# Refining a minibinder against a DUF3828 domain-containing protein from Mesorhizobium

Target sequence: MLKTRLSVAAVLFAVACPAWAEPDVGDVSNRFCELQTADDMAGLRELMTADLRAIVEDAEERNAAVADASGHDSAPLAAGIPYRGVVDRPASCLASKVSPAANVTIVDIAYYSEKGERWTDRLVLKPETGEMRVDDILFASFPTDTYQAGLRRVLADTFDQ

Starting binder sequence: MREKYFEHDGRLYLLRLYYNPKTNSVRVRVYADHNNLKYFLFVFIMDADDDPEKAVEKRLERR

Modelled complex:
């Protein structure tokens, strides 16, 4: 039947489309690591989906309002927004295992300290306007890497409970 | 900001304490300190007159 050939059409696209660029998981993941190693948080925000960026910017605005009202270092994010599961600045950062899930792509981000200690966060990627964008950062947690915390969860909990 | 280390169930934790004099409260950021790395665990606010180590212990025991 003609309907069974739709899968052939999909195969045809895969074969016949050298000019098509898929959203590049590798490029965004490598850029994420460059920015993390450089401690460039403004750059990290430029990699984010519009939704995540709005959440981060709102959290910064709310934190500034608390700082103004309370007179300072008592603001909830006075120590900065946590963009990694380990607060220490990594000596290196490597994107590794790529795992498709539901409607996102998960990338393991391996960080190494100067002494070679390793921890792994997970980068949640989502296509937006033809580019892969960062939609969340899931944090390694000790004693198990259960990924129960992350950037979205921390920001929601900090101001809303 | 003050830093305070304590041990609970054989594990070392780092607390970073941020006092708010207008509300007499403390924001507590809690890390697990393991292999020279500080793993973020959670953050909460408490009354400055209460004991932060006990508040952290209770939250850790609910895990």
């Amino acid at each position: 039947m003609l309907k069974t050939r739709l899968s052939v059409a999909a195969v045809l696209f895969a074969v016949a489309c050298p000019a098509w660029a898929e959203p590049d998981v590798g490029d965004v993941s490598n850029r994420f690591c460059e920015l993390q190693t450089a401690d460039d948080m403004a750059g990290l925000r430029e990699l984010m989906t519009a939704d995540l960026r709005a959440i981060v910017e709102d959290a910064e605005e709310r934190n500034a309002a608390v700082a103004d009202a309370s007179g300072h270092d008592s603001a909830p994010l006075a120590a900065g927004i946590p963009y990694r599961g380990v607060v220490d600045r990594p000596a290196s950062c490597l994107a590794s295992k790529v795992s498709p899930a539901a409607n996102v792509t998960i990338v393991d981000i391996a960080y190494y300290s100067e002494k070679g200690e390793r921890w792994t966060d997970r980068l949640v990627l989502k296509p937006e306007t033809g580019e892969m964008r960062v939609d969340d950062i899931l944090f390694a947690s000790f004693p198990t890497d259960t990924y129960q915390a992350g950037l979205r969860r921390v920001l929601a909990d900090t101001f809303d409970q | 900001m003050r830093e305070k280390y304590f041990e609970h169930d054989g594990r070392l934790y780092l607390l970073r304490l941020y006092y708010n004099p207008k509300t007499n409260s403390v924001r507590v950021r809690v890390y697990a300190d393991h292999n020279n790395l500080k793993y973020f665990l959670f953050v909460f606010i408490m009354d400055a007159d209460d004991d932060p180590e006990k508040a952290v212990e209770k939250r850790l025991e609910r895990r």

Every structure and binding outcome here is a computed prediction, with no affinity measurement behind it.

## Round 1: L37I

L37, on the binder's fourth strand, rests against target V86, E117 and W119. Changing it to isoleucine is predicted to weaken binding, and the starting sequence remains the working design. The variant has no reliable pose. Branching closer to the backbone may suit this spot poorly, but no contacts confirm that.

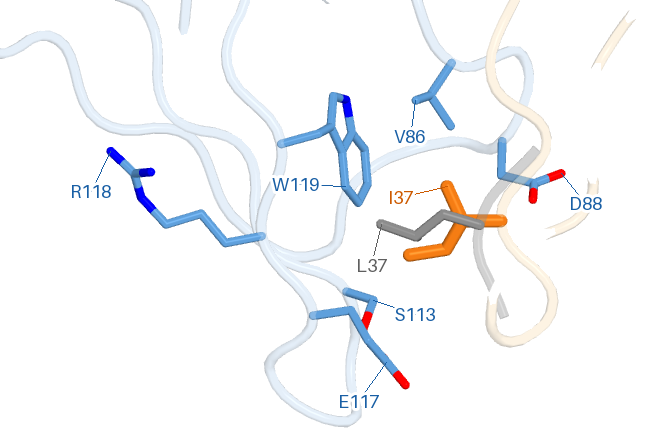
L37I beside target V86, E117 and W119, with the old side chain in gray, the new one in orange and target residues in blue. Throughout, dashed lines are the polar contacts of just the one model drawn; only those that persist from model to model count as bonds in the text.

## Round 2: R11K

R11, on the binder's second strand, leans on target P143. With lysine there, the ranking is essentially unchanged and the substitution is not kept. K11 lies against neighboring F142 instead, so either long, basic side chain seems able to settle on this target loop.

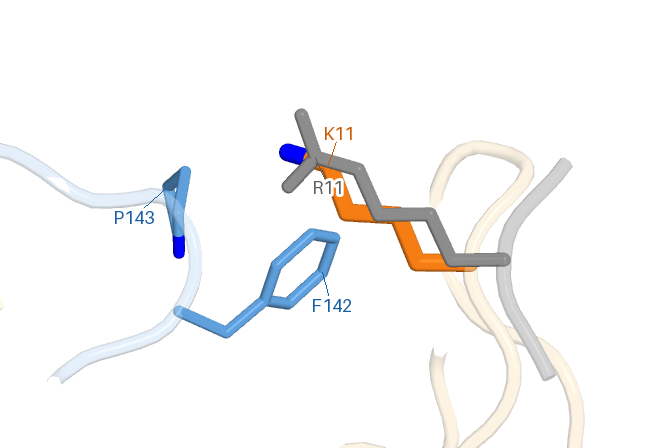
R11K with target F142 and P143.

## Round 3: N20D/H34Y/Y39H

Binder N20 touches target S74, H34 on the third strand touches F142, and Y39 on the fourth covers V86, A140, S141 and F142. The three substitutions together leave predicted binding about level and are set aside.

D20 has no consistent partner, Y34 reaches both F142 and P143, and H39 stays on V86 and F142 while hydrogen bonding to S141. Elsewhere, binder Y19 and K38 lose backbone hydrogen bonds. Binder F42 and R63 gain packing on target Y147, though R63 also nears the like-charged target R153. Gains and losses may simply cancel.

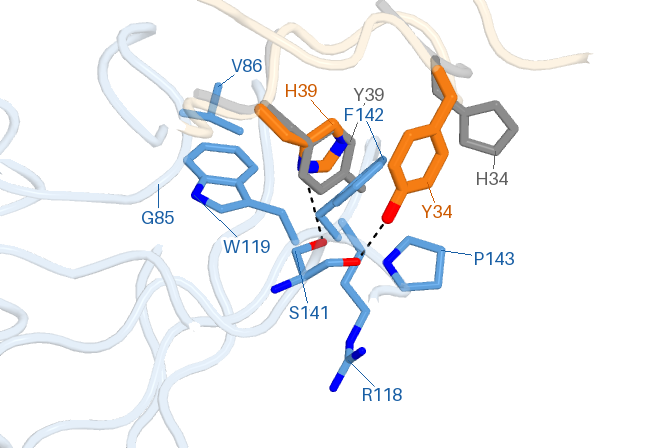
Y39H and H34Y with target V86, W119, S141, F142 and P143.

## Round 4: Y31Q/L37F/L41K

Binder Y31 contacts target V87, L37 sits on V86, E117 and W119, and L41 only grazes F142. This variant ranks alongside the working design, which stays. Its placement on the target is uncertain, so the tie says little about what any of these positions prefers.

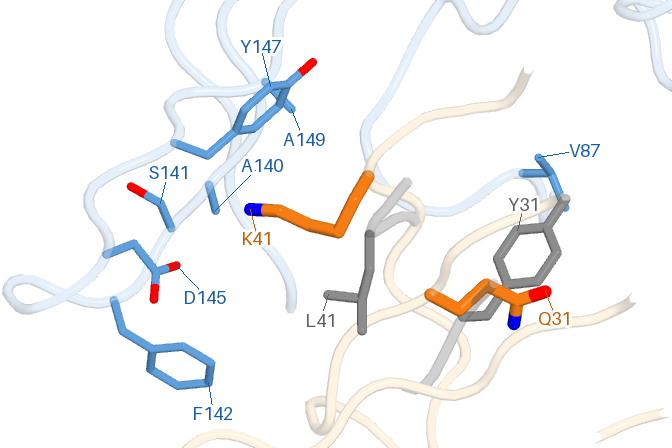
L41K and Y31Q with target V87, F142 and Y147.

## Round 5: Y18Q/L37Q

Glutamines replace binder Y18, which brushes target D73 and A79, and L37 on its patch around W119. The modelled interaction is about as strong as before, and neither substitution is retained. The binder adopts a different pose in which neither glutamine holds a steady contact, so this does not show that glutamine can do leucine's job.

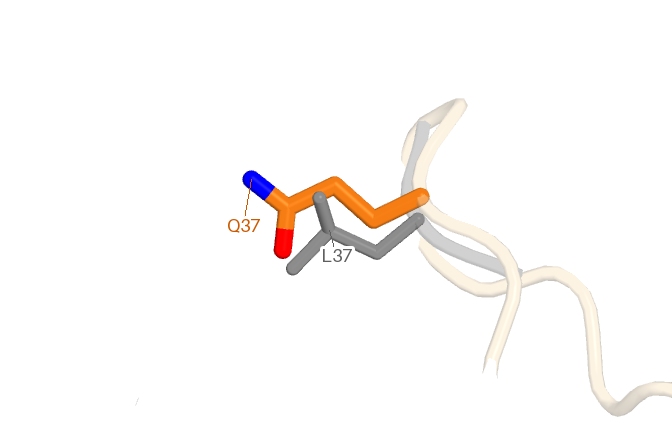
L37Q, with the old binder laid onto the new pose and no target residue close enough to draw.

## Round 6: N20V

N20, on the binder's second strand, lies against target S74. Valine is computed to be neutral and is not adopted. It makes only glancing contact with S74, and its side chain offers nothing to the serine's hydroxyl. Asparagine probably contributes little here in the starting design.

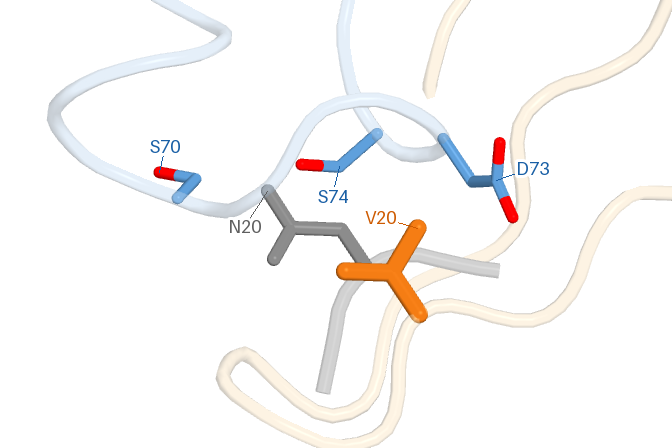
N20V near target S70, D73 and S74.

## Round 7: N36L

N36 sits in the binder loop before the fourth strand, just within reach of target D88 and E117. The leucine variant ranks lower and is dropped. No dependable pose emerges. A greasy side chain may be unwelcome beside these carboxylates, or the turn may need asparagine's backbone preferences.

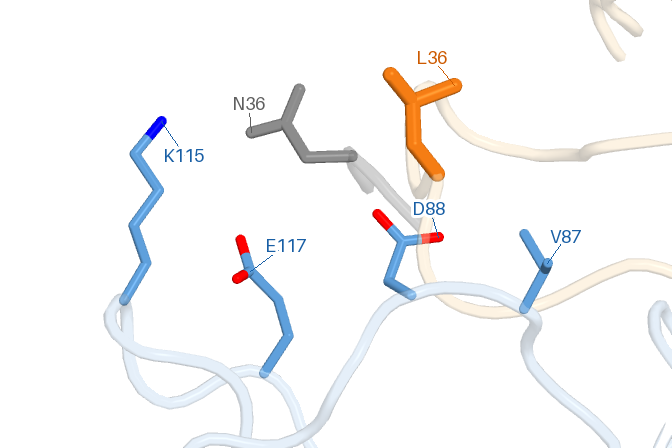
N36L laid onto the earlier design's pose, near target D88, K115 and E117.

## Round 8: N20D

Aspartate now replaces binder N20, the neighbor of target S74, with no other substitution. Predicted binding hardly moves, and the working design stands. The pose is too uncertain to interpret, but as in round 3, a negative charge here brings no evident benefit.

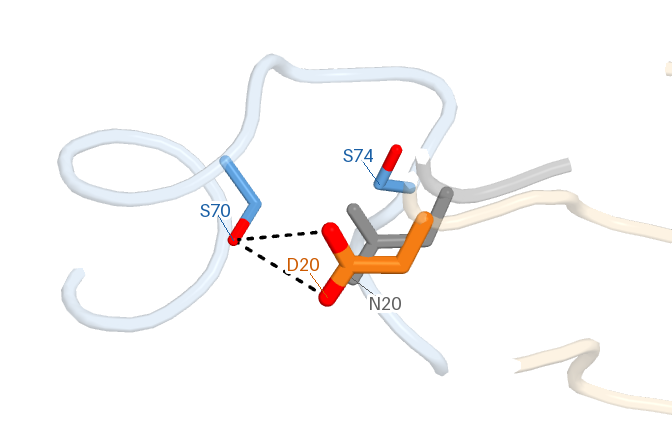
N20D near target S70 and S74.

## Round 9: A32I

A32, on the binder's third strand, touches the ring of target F142. Isoleucine ranks about the same, so alanine stays. I32 also rests on F142, and binder L37 picks up a contact with target D88. There appears to be room for the larger side chain, but little reward for it alone.

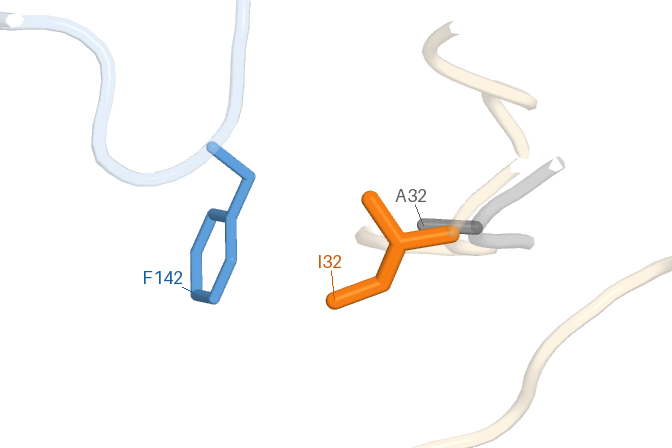
A32I against target F142.

## Round 10: A32I/V43I

The same substitution at binder A32, beside target F142, is paired with one at V43, which sits on the fourth strand and skims target T158. The pair is predicted to strengthen binding and becomes the working design.

I32 stays on F142, while the backbone of I43 hydrogen bonds to target Q161. Since A32I alone was neutral, V43I probably makes the difference, by itself or in concert with I32. The slightly larger side chain may seat the strand better against the target's C-terminal end.

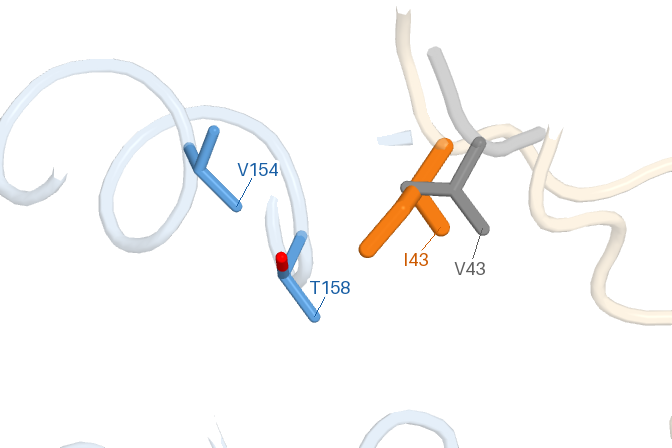
V43I with target V154 and T158.

## Round 11: R29S

R29, on the binder's third strand, lies over target A79 and hydrogen bonds to the backbone of G80. Shortening it to serine makes no appreciable difference to the ranking, and the substitution is not kept. S29 loses steady contact, while binder N20 gains a hydrogen bond to the backbone of target S70. Either that compensates or the arginine is contributing little.

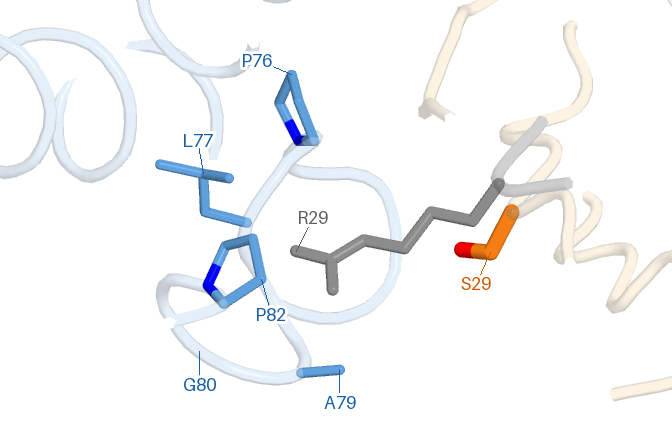
R29S with target P76, A79 and G80.

## Round 12: R11I

In the working design, binder R11 spans target F142 and P143. Isoleucine leaves the modelled interaction much as it is and is passed over. I11 only just reaches F142, while binder I43 gains packing on target P76. At this stage, neither length nor charge seems essential at position 11.

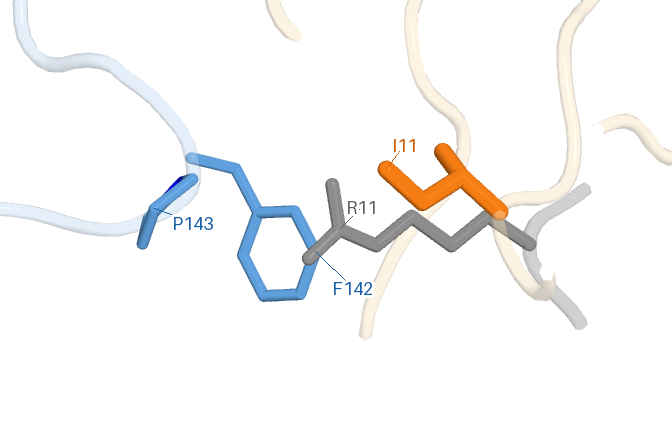
R11I with target F142 and P143.

## Round 13: Y18L/Y31W/K38M

Binder Y18 lightly touches target D73, A75 and A79. Y31 and K38 both contact target V87, with K38 also pairing with it backbone to backbone. Replacing all three is predicted to diminish binding sharply, and the variant is discarded.

There is no trustworthy pose, and the blame cannot be assigned. Tryptophan might crowd V87, or methionine might sacrifice a useful positive charge near target D88, which formed a salt bridge with K38 in the starting design.

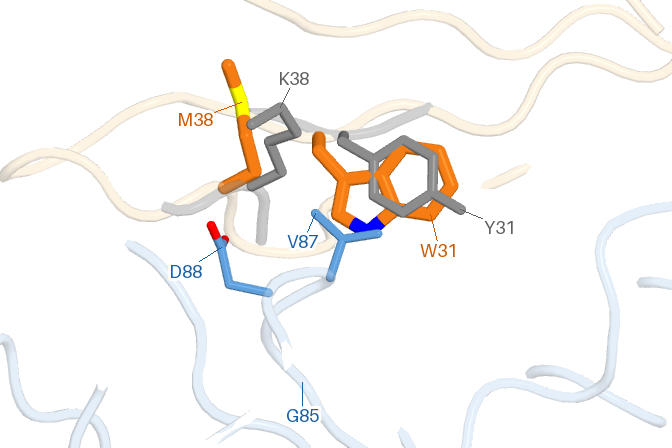
K38M and Y31W with target G85, V87 and D88.

## Round 14: R29Y/Y39H/F40L

Binder R29 contacts target A79 and G80, and Y39 covers V86 and A140 through F142. F40 packs against target F139 and V154 while its backbone pairs with G85. The combination ranks higher, and all three substitutions enter the working design.

Y29 keeps A79 and hydrogen bonds to the backbones of P76 and A79. H39 holds V86 and F142. L40 exchanges F139 for P82, retaining V154 and the G85 pairing. Binder Y31 and K38 let go of V87. Smaller side chains at 39 and 40 may let the strand settle while tyrosine grips the adjacent target loop, but no substitution can be credited separately.

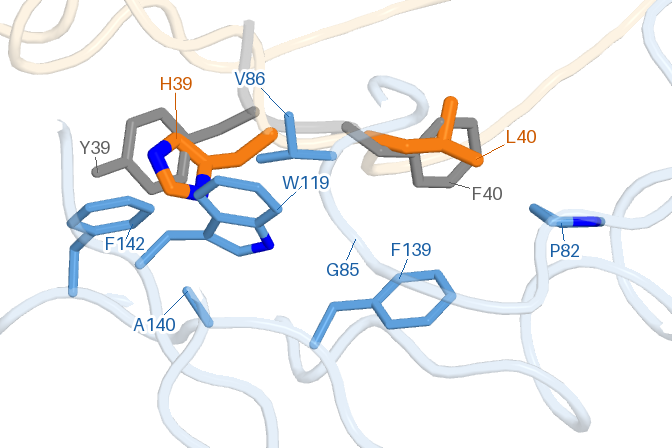
F40L and Y39H with target P82, G85, V86, F139 and F142.

## Round 15: N20S

Binder N20 now hydrogen bonds to both target S74 and the backbone of S70. With serine, the modelled interaction gets stronger, and N20S is carried forward.

S20 keeps the hydrogen bond and packing with S74 but gives up S70, which binder K22 now touches. Farther away, binder R59 gains a hydrogen bond to target Q161, and R63 loses a salt bridge with D157. A small hydroxyl may fit this target helix more closely. Valine and aspartate gave no gain, though they were tried in the starting design.

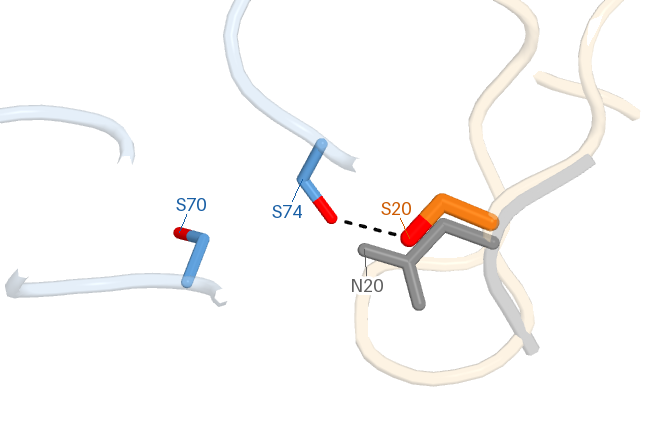
N20S with target S70 and S74.

## Round 16: H34E

H34, on the binder's third strand, rests on target F142. Glutamate is computed to be strongly unfavorable, so histidine stays.

E34 scarcely reaches F142. Binder R11 loses a hydrogen bond to target T144, and S20 and K22 lose packing on S74 and S70. New contacts from binder T23, R27 and R63 evidently fail to compensate. A carboxylate is probably a poor substitute for a ring against phenylalanine, consistent with tyrosine being tolerated in round 3.

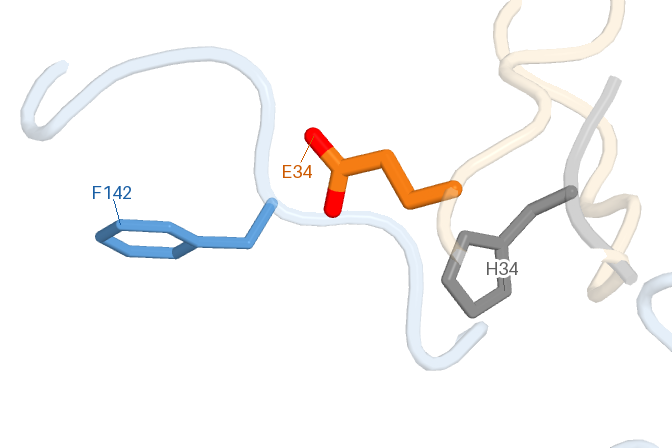
H34E beside target F142.

## Round 17: F42A

F42, on the binder's fourth strand, packs against target Y147. Cutting it back to alanine is predicted to boost binding, and this variant becomes the working design.

A42 makes only light contact with Y147 and V154, and binder L40 and L41 lose packing on V154 and Y147, respectively. Binder R11 trades its hydrogen bond to target T144 for one to the F142 backbone, and packs on both residues. Removing the ring may let the surfaces settle together, though the local contacts alone do not explain the gain.

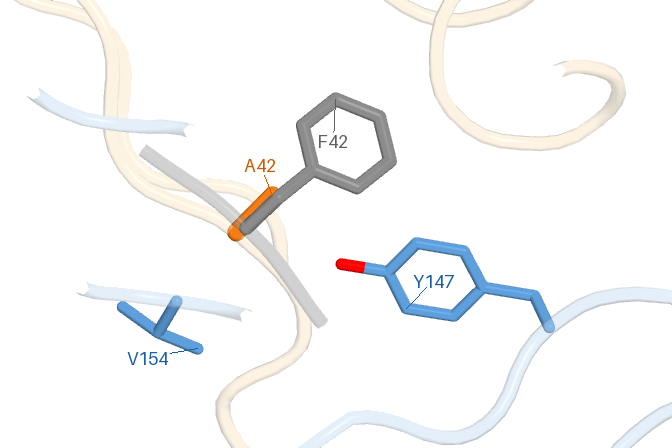
F42A with target Y147 and V154.

## Round 18: R27K/R59D

R27, on the binder's third strand, lies on target P76 and hydrogen bonds to the backbones of D73 and A75. R59, in the binder's helix, is at the fringe of target Y147, R153 and D157. The double substitution ranks far lower and is not kept.

The variant cannot be placed with confidence. Lysine may fail to bridge backbone carbonyls as arginine does, and aspartate may be repelled by D157. Either or both could be responsible.

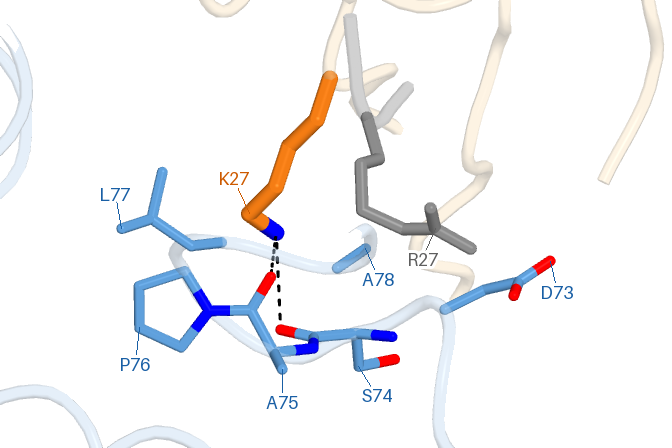
R27K with target D73, A75 and P76.

## The resulting design

The best design is the one from round 17, carrying N20S/R29Y/A32I/Y39H/F40L/F42A/V43I. It ranks far higher than the start, and its interface is predicted with confidence.

Final binder sequence: MREKYFEHDGRLYLLRLYYSPKTNSVRVYVYIDHNNLKHLLAIFIMDADDDPEKAVEKRLERR

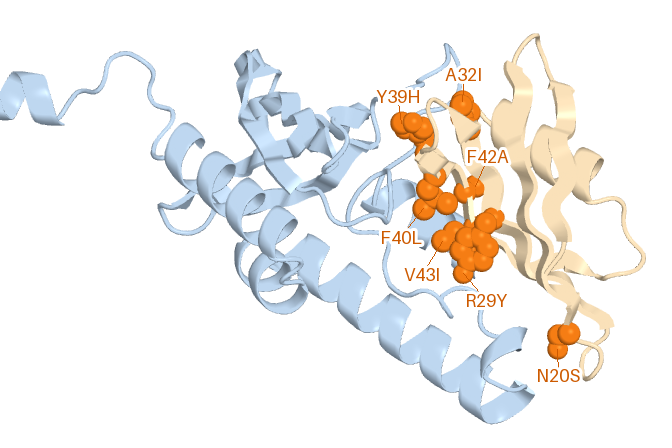
The final complex, with the target in pale blue, the binder in pale orange and side chains that differ from the start as orange spheres.

## What this target wants

The predictions favor a binder strand that hydrogen bonds to the target through its backbone, here from L40 to target G85, L41 to Y147 and I43 to T158. Its side chains are best kept moderate in size: L37 on target V86, E117 and W119, H39 between V86 and F142, L40 on P82, and I43 on P76 and V154. At binder position 42, alanine is preferred to phenylalanine.

Target F142 is surrounded by binder R11, I32, H34 and H39. A ring at 34 appears to matter most, while 11 and 32 are more forgiving. Along the target stretch from S70 to A79, the models favor a small hydroxyl at binder 20 and side chains that donate hydrogen bonds to exposed backbone, as R27 and Y29 do. The binder's helix adds L60 against target Y147 and a salt bridge from R62 to D157.

The predictions argue against glutamate at binder 34, leucine at 36 and isoleucine at 37. They also strongly disfavor Y18L/Y31W/K38M and R27K/R59D, although those warnings apply to the combinations rather than to any single substitution.